# Nanobody design against an Acetobacter PadR family transcriptional regulator

Target sequence: MAEPNLVQFRKGVLELCVLALLEHADAYGYEIANRLADAIDMGEGTIYPLMRRMQKEKVVVTYLVESPSGPPRKYYRLTEEGRQNLSRQKAAWTGFTRAVNAVLDAGQDGTS

Starting nanobody (VHH): EVQLVESGGGLVQAGGSLRLSCVASGIDFDQDSLAWYRQPPGNERDWVATIDPGKAFYADSVKGRFTVSRDNAKNTLYLQMNSLEPEDTATYYCWDEDEEIWGQGTLVTVSS

Backbone model:
Amino acid sequence: MAEPNLVQFRKGVLELCVLALLEHADAYGYEIANRLADAIDMGEGTIYPLMRRMQKEKVVVTYLVESPSGPPRKYYRLTEEGRQNLSRQKAAWTGFTRAVNAVLDAGQDGTS
Amino acid sequence: EVQLVESGGGLVQAGGSLRLSCVASGIDFDQDSLAWYRQPPGNERDWVATIDPGKAFYADSVKGRFTVSRDNAKNTLYLQMNSLEPEDTATYYCWDEDEEIWGQGTLVTVSS
Repeated sequence: MAEPNLVQFRKGVLELCVLALLEHADAYGYEIANRLADAIDMGEGTIYPLMRRMQKEKVVVTYLVESPSGPPRKYYRLTEEGRQNLSRQKAAWTGFTRAVNAVLDAGQDGTS
Repeated sequence: EVQLVESGGGLVQAGGSLRLSCVASGIDFDQDSLAWYRQPPGNERDWVATIDPGKAFYADSVKGRFTVSRDNAKNTLYLQMNSLEPEDTATYYCWDEDEEIWGQGTLVTVSS
């Protein structure tokens, strides 16, 4: 669906987005995938491999919760390392986006 | 290459028992969430049981009759099936939720 360049931008911020969602509450993997598909148009085929890597890197942990019918749900929770990672990534994102937007605004303004 | 191979299926009389095995190769699954599913003839796959490190979950239809367990040293998942009923007839599949891979299946036939 997305343009090739847009897909690359989205991948560059996808971990930040997952961490930000989990900062507010533990979440079921399907909910994370749906939220990111709705918000930034990233598909499940990208999000689940990322979450697996984040688990291996200890920025999240998982646990199973019994479901009323069907298999248990896999929930994701930030670790302390994950919270620190999120803080660093937020700061980096803020600085990066300011720099990029300044360049783009100078070109878009036509007055600069 | 990551593979899951089930074994232990066969023909058994109602009231009997079978023990299924699922051996993993190419991965170490000791931290993974592992599951058994079954597909009755002409039907969709149904969830049977899930095990993570430390807890097991069961479908209502098999509670008290089936026990899922794992031996991490042998990289093997087990399903002990007791008090088998004809309705338990199905192809049984091993599923690694974290790697998202299926085994090839092993057929269990329960005769009345």

The target site comprised strand residues Leu64, Lys74 and Tyr76, a loop carrying Glu66 through Pro72, and a helical surface from Glu44 to Lys56. At the start, nanobody framework residue Trp47 lay against target Gly70, Pro71 and Pro72. In CDR2, Thr50, Asp52 and Phe57 together covered target Leu64, Glu66 and Pro72, while Asp98 in CDR3 formed a salt bridge with target Lys74.

All structures and outcomes here were computed from models of the interface, not measured. Numbering is sequential along each chain, and residues below belong to the nanobody unless labelled as target.

Step 1. With serine in place of Asp32, arginine in place of Ser33 and asparagine in place of Phe57, predicted binding deteriorated sharply relative to the starting design. No reliable pose emerged. Removing the ring that covered target Leu64, Glu66 and Pro72 may have contributed.

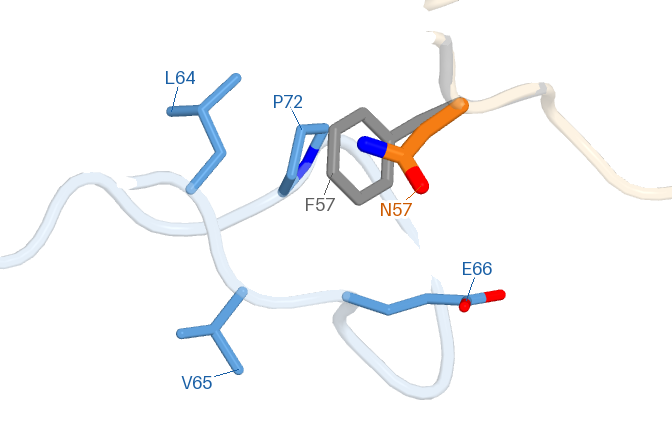
Asparagine in place of Phe57, overlaid on the earlier pose, with the old side chain gray, the new one orange and target Leu64, Glu66 and Pro72 blue. These views use one predicted model apiece and draw its polar contacts as dashes; the text follows the consensus of the predictions, so the two can differ.

Step 2. Tyrosine in place of Ser33, methionine in place of Asp52 and isoleucine in place of Glu100 were worth a look, because they impaired predicted binding. Tyr33 rested on target Leu64 and Lys74, Met52 stayed on target Leu64, and Ile100 met target Tyr48. The added packing did not explain the decline.

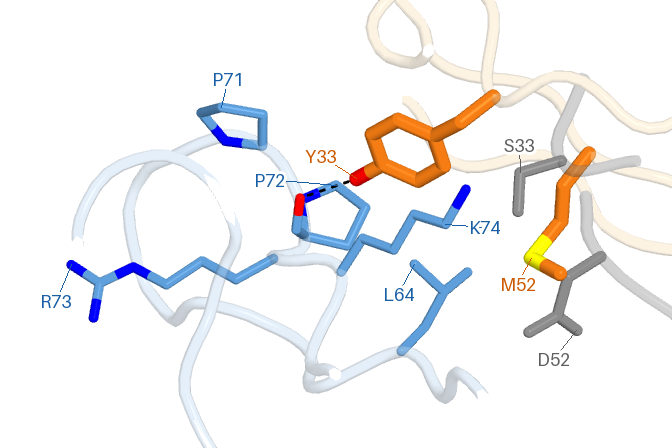
Tyrosine and methionine in place of Ser33 and Asp52, near target Leu64 and Lys74.

Step 3. Methionine in place of Glu97, glutamine in place of Glu99 and tyrosine in place of Glu100 left the modelled hold on the target much tighter. These CDR3 glutamates had made little contact. Now Met97 lay against target Lys74, Gln99 against target Arg52, and Tyr100 across target Glu44, Gly45 and Tyr48. In CDR1, Asp28 gained a backbone hydrogen bond to target Arg52, Asp32 settled against that arginine, and Ser33 hydrogen-bonded to target Lys74. Trading poorly paired charges for packing probably helped, and this design became the current lead.

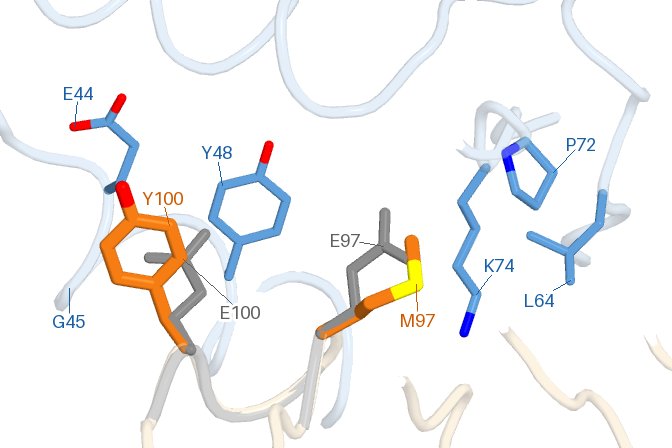
Tyrosine and methionine in place of Glu100 and Glu97, near target Tyr48 and Lys74, with the old binder overlaid on the new pose.

Step 4. With tyrosine in place of Asp52, glutamine in place of Met97 and asparagine in place of Tyr100, predicted binding fell far below the current lead's. Tyr52 added hydrogen bonds to target Thr62, but Gln97 only grazed the surface, Asn100 retained only target Tyr48, and Ser33 lost its hydrogen bond. Reduced CDR3 packing likely outweighed the additions.

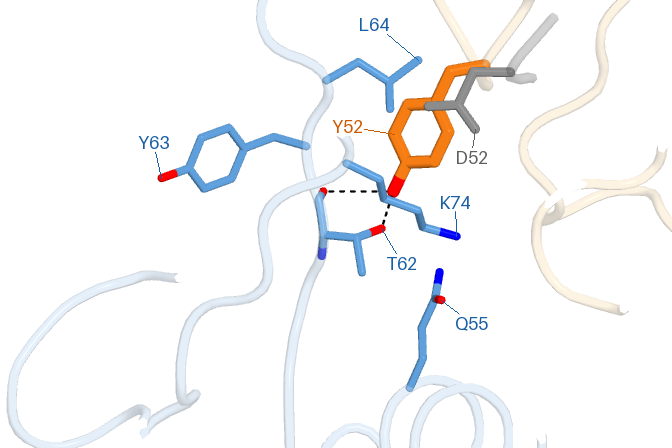
Tyrosine in place of Asp52, near target Thr62 and Leu64.

Step 5. Lysine in place of Asp32, proline in place of Thr50 and glutamate in place of Asp98 merited a look, because they severely impaired computed binding. The pose was uncertain. The aspartates had paired with target Arg52 and Lys74, so charge reversal or altered reach could have hurt, as could proline's backbone constraint.

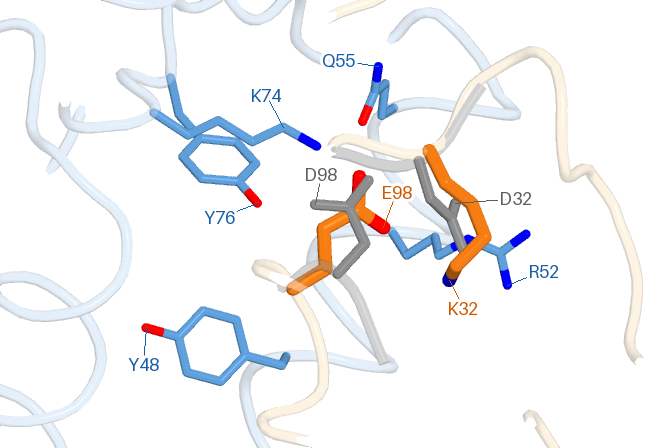
Glutamate and lysine in place of Asp98 and Asp32, with target Arg52 and Lys74.

Step 6. Threonine in place of Ile27, asparagine in place of Asp32 and valine in place of Asp98 left the predicted hold much looser. Positions 27 and 32 let go of target Arg52, and valine could not form the salt bridge to target Lys74. New CDR3 hydrogen bonds, including one from Tyr100 to target Tyr76, apparently could not compensate.

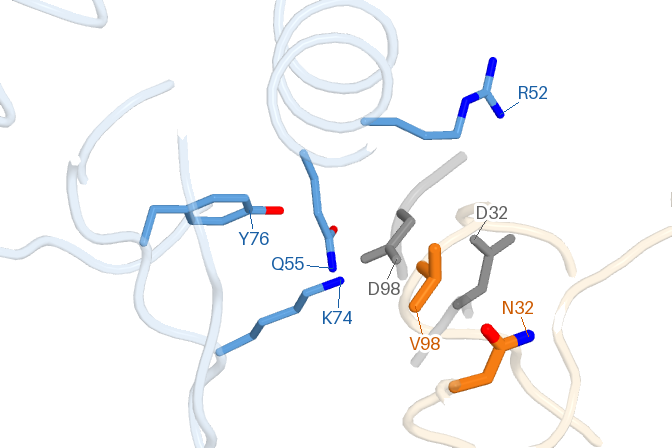
Valine and asparagine in place of Asp98 and Asp32, with target Arg52 and Lys74.

Step 7. With aspartate in place of Gln31, valine in place of Ser33 and tyrosine in place of Phe57, predicted binding improved. Val33 gave up serine's hydrogen bond but packed against both target Leu64 and Lys74. Tyr57 kept phenylalanine's contacts, and position 31 still had no lasting partner. Salt bridges appeared from Asp30 to target Arg52 and Lys56, and from Lys55 to target Glu66, so the benefit may have been partly indirect. All three mutations were carried forward into the current lead.

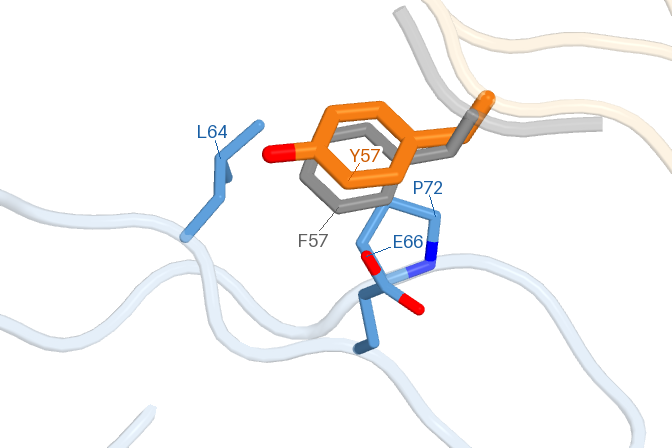
Tyrosine in place of Phe57, near target Leu64, Glu66 and Pro72.

Step 8. Serine in place of Asp30, glutamine in place of Met97 and asparagine in place of Tyr100 were worth noting, because they greatly impaired modelled binding. Ser30 lost the bridges to target Arg52 and Lys56, Gln97 merely brushed target Lys74, and Asn100 came away from the helix. A new bridge from Asp31 to target Lys56 seemed insufficient to offset this.

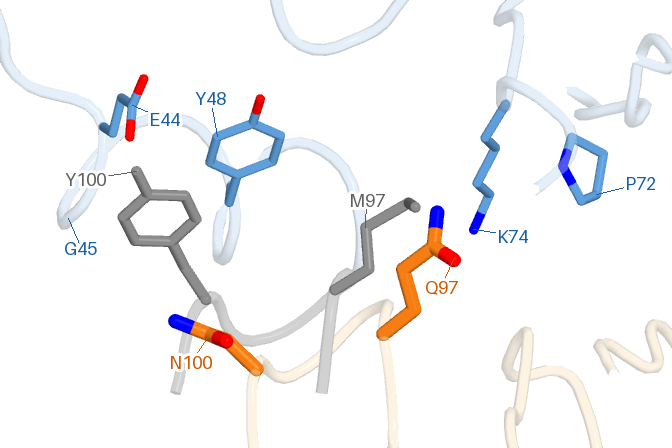
Asparagine and glutamine in place of Tyr100 and Met97, with target Tyr48 and Lys74.

Step 9. Asparagine in place of Ile27, tyrosine in place of Asp52 and tryptophan in place of Tyr57 left the predicted hold about as it was. Trp57 kept the ring contacts and hydrogen-bonded to target Glu66, Tyr52 stayed on target Leu64, and Asn27 grazed target Arg52, while Trp47 lost target Pro72. The larger aromatics seemed tolerated, but the current lead stood.

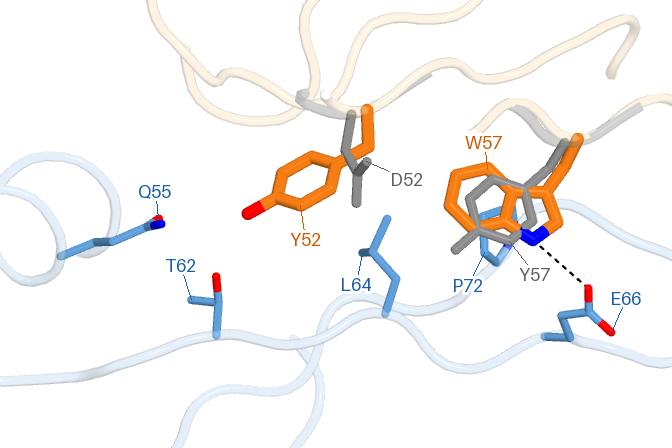
Tryptophan and tyrosine in place of Tyr57 and Asp52, near target Leu64 and Glu66.

Step 10. With glycine in place of both Asp30 and Asp32, and glutamate in place of Asp52, computed binding deteriorated sharply. Glu52 still met target Leu64, but the glycines gave up salt bridges to target Arg52 and Lys56, and may have made CDR1 too flexible. Asp31 and Asp98 paired with that arginine instead, apparently without making up the loss.

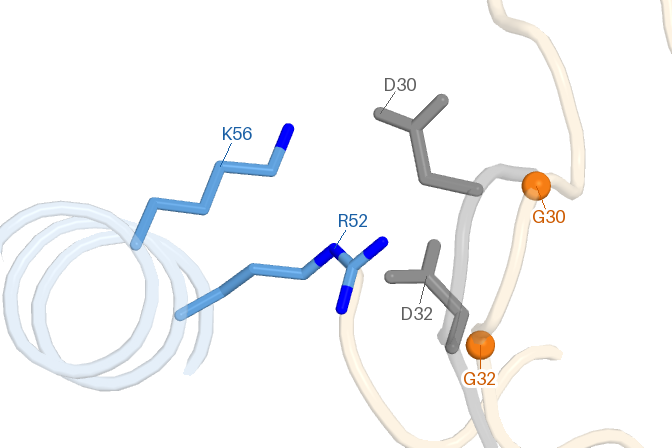
Glycines in place of Asp30 and Asp32, with target Arg52 and Lys56.

Step 11. Alanine in place of Asp30, tryptophan in place of Asp98 and isoleucine in place of Gln99 deserved a look, because they severely impaired predicted binding. The nanobody could not be placed reliably. Hydrophobic groups were probably poor substitutes for polar ones facing target Arg52, Lys56 and Lys74.

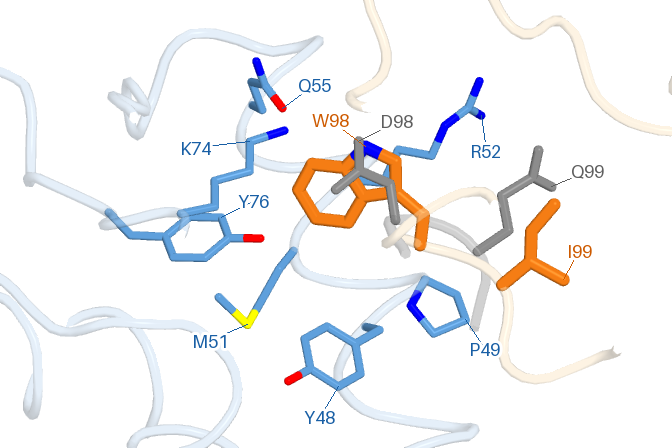
Tryptophan and isoleucine in place of Asp98 and Gln99, with target Arg52 and Lys74.

Step 12. Methionine in place of Tyr57, leucine in place of Asp98 and asparagine in place of Tyr100 left the modelled hold far looser. No dependable pose resulted, plausibly because the aromatic packing at positions 57 and 100 was removed along with the charge facing target Lys74.

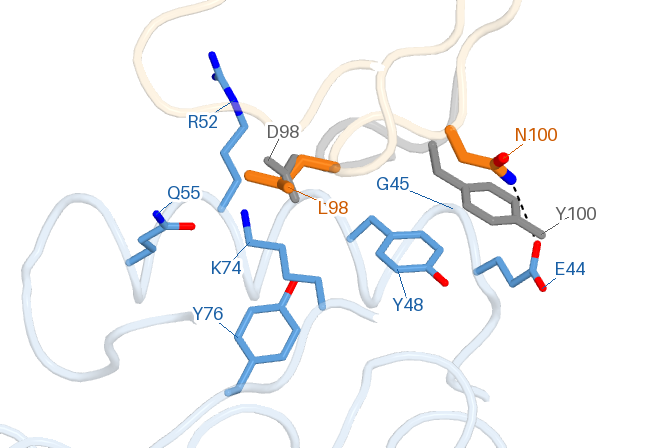
Leucine and asparagine in place of Asp98 and Tyr100, with target Tyr48 and Lys74.

Step 13. With glutamate in place of Asp30, tryptophan in place of Tyr57 and glutamine in place of Tyr100, predicted binding deteriorated. Glu30 preserved the salt bridges, and Trp57 again hydrogen-bonded to target Glu66. Gln100 reached target Tyr48 but not target Glu44 or Gly45, making the missing ring the likeliest cause.

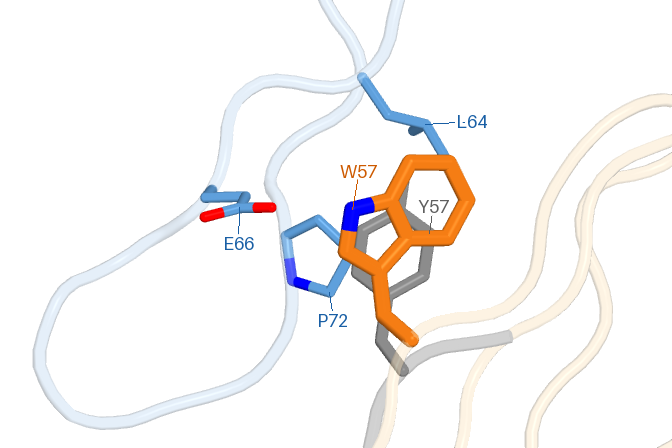
Tryptophan in place of Tyr57, near target Leu64, Glu66 and Pro72.

Step 14. Tyrosine in place of Thr50, phenylalanine in place of Tyr57 and alanine in place of Asp98 were worth a look, because they greatly impaired computed binding. Tyr50 extended onto target Pro71, and Phe57 kept the ring contacts. However, Ala98 lost target Lys74 and Lys55 lost target Glu66, suggesting that the broken salt bridges mattered more.

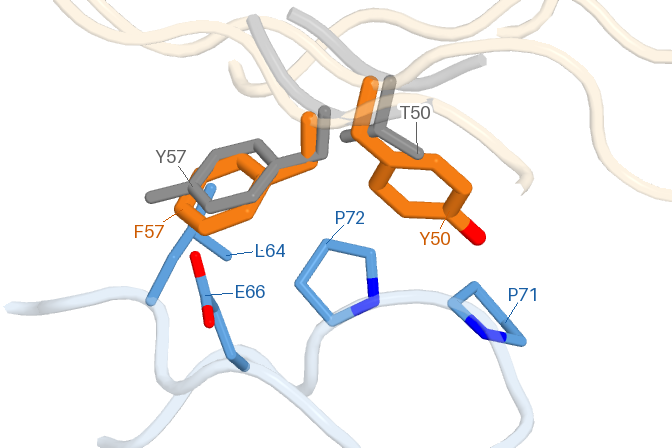
Phenylalanine and tyrosine in place of Tyr57 and Thr50, near target Leu64, Pro71 and Pro72.

Step 15. Lysine in place of Asp32, phenylalanine in place of Val33 and tyrosine in place of Lys55 left the predicted hold much looser. Phe33 spread onto target Thr62 and Tyr63, but Tyr55 lost target Glu66, and positions 28, 30 and 32 lost their bonds to the helix. Repulsion between Lys32 and target Arg52 may have dislodged CDR1.

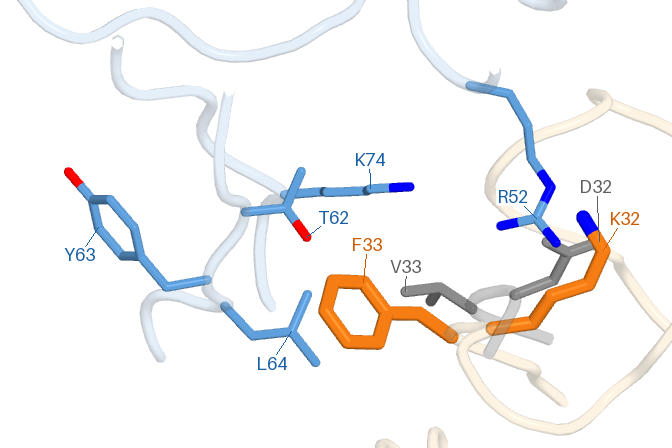
Phenylalanine and lysine in place of Val33 and Asp32, with target Arg52, Tyr63 and Leu64.

Step 16. With tyrosine in place of Asp52, glutamine in place of Met97 and aspartate in place of Tyr100, modelled binding deteriorated steeply. Tyr52 hydrogen-bonded to target Thr62, but Gln97 scarcely reached target Lys74 and Lys55 lost its bridge. Where the ring had lain, Asp100 put a probably repulsive negative charge beside target Glu44.

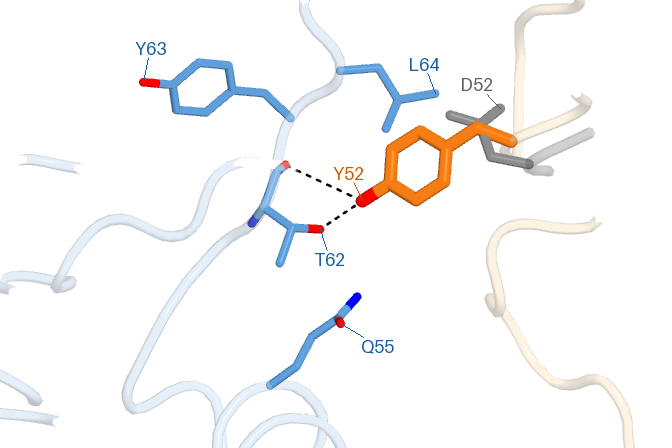
Tyrosine in place of Asp52, near target Thr62, Tyr63 and Leu64.

Step 17. Leucine in place of Ile27, phenylalanine in place of Lys55 and serine in place of Asp98 merited attention, because they severely impaired predicted binding. Position 27 remained unengaged, Phe55 lost the bridge to target Glu66, and Ser98 offered target Lys74 only a hydrogen bond, probably a weak substitute for a charge pair.

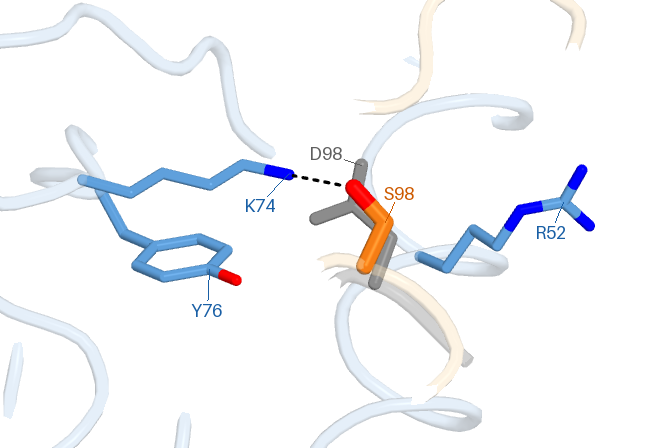
Serine in place of Asp98, near target Arg52 and Lys74.

The best design overall came from step 7 and included the mutations of step 3. Its predicted binding was far better than the starting design's, and its interface was modelled with confidence.

Final nanobody: EVQLVESGGGLVQAGGSLRLSCVASGIDFDDDVLAWYRQPPGNERDWVATIDPGKAYYADSVKGRFTVSRDNAKNTLYLQMNSLEPEDTATYYCWDMDQYIWGQGTLVTVSS

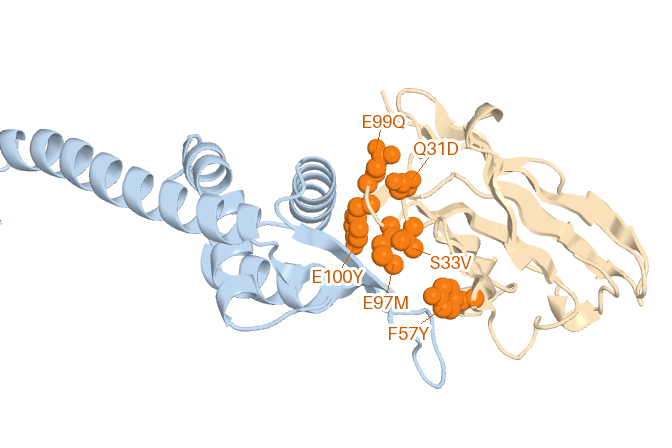
The final complex, with the target pale blue, the nanobody pale orange and the mutated side chains as orange spheres.

The predictions favored acidic side chains facing the target's basic patch: Asp30 and Asp32 toward target Arg52, Asp30 also toward target Lys56, and Asp98 toward target Lys74. Lys55 supplied the opposite charge for target Glu66. They also favored tyrosine at 100 on the helix, an aromatic ring at 57 over target Leu64 and Pro72, and nonpolar Val33 and Met97 against target Lys74, with Trp47 and Thr50 covering the target loop. Because mutations came in groups, these individual roles remained inferences. The predictions argued against replacing Asp98, putting lysine at 32, removing the charge at 30 or 55, or exchanging Met97 and Tyr100 for amides or acids, even when new contacts appeared elsewhere.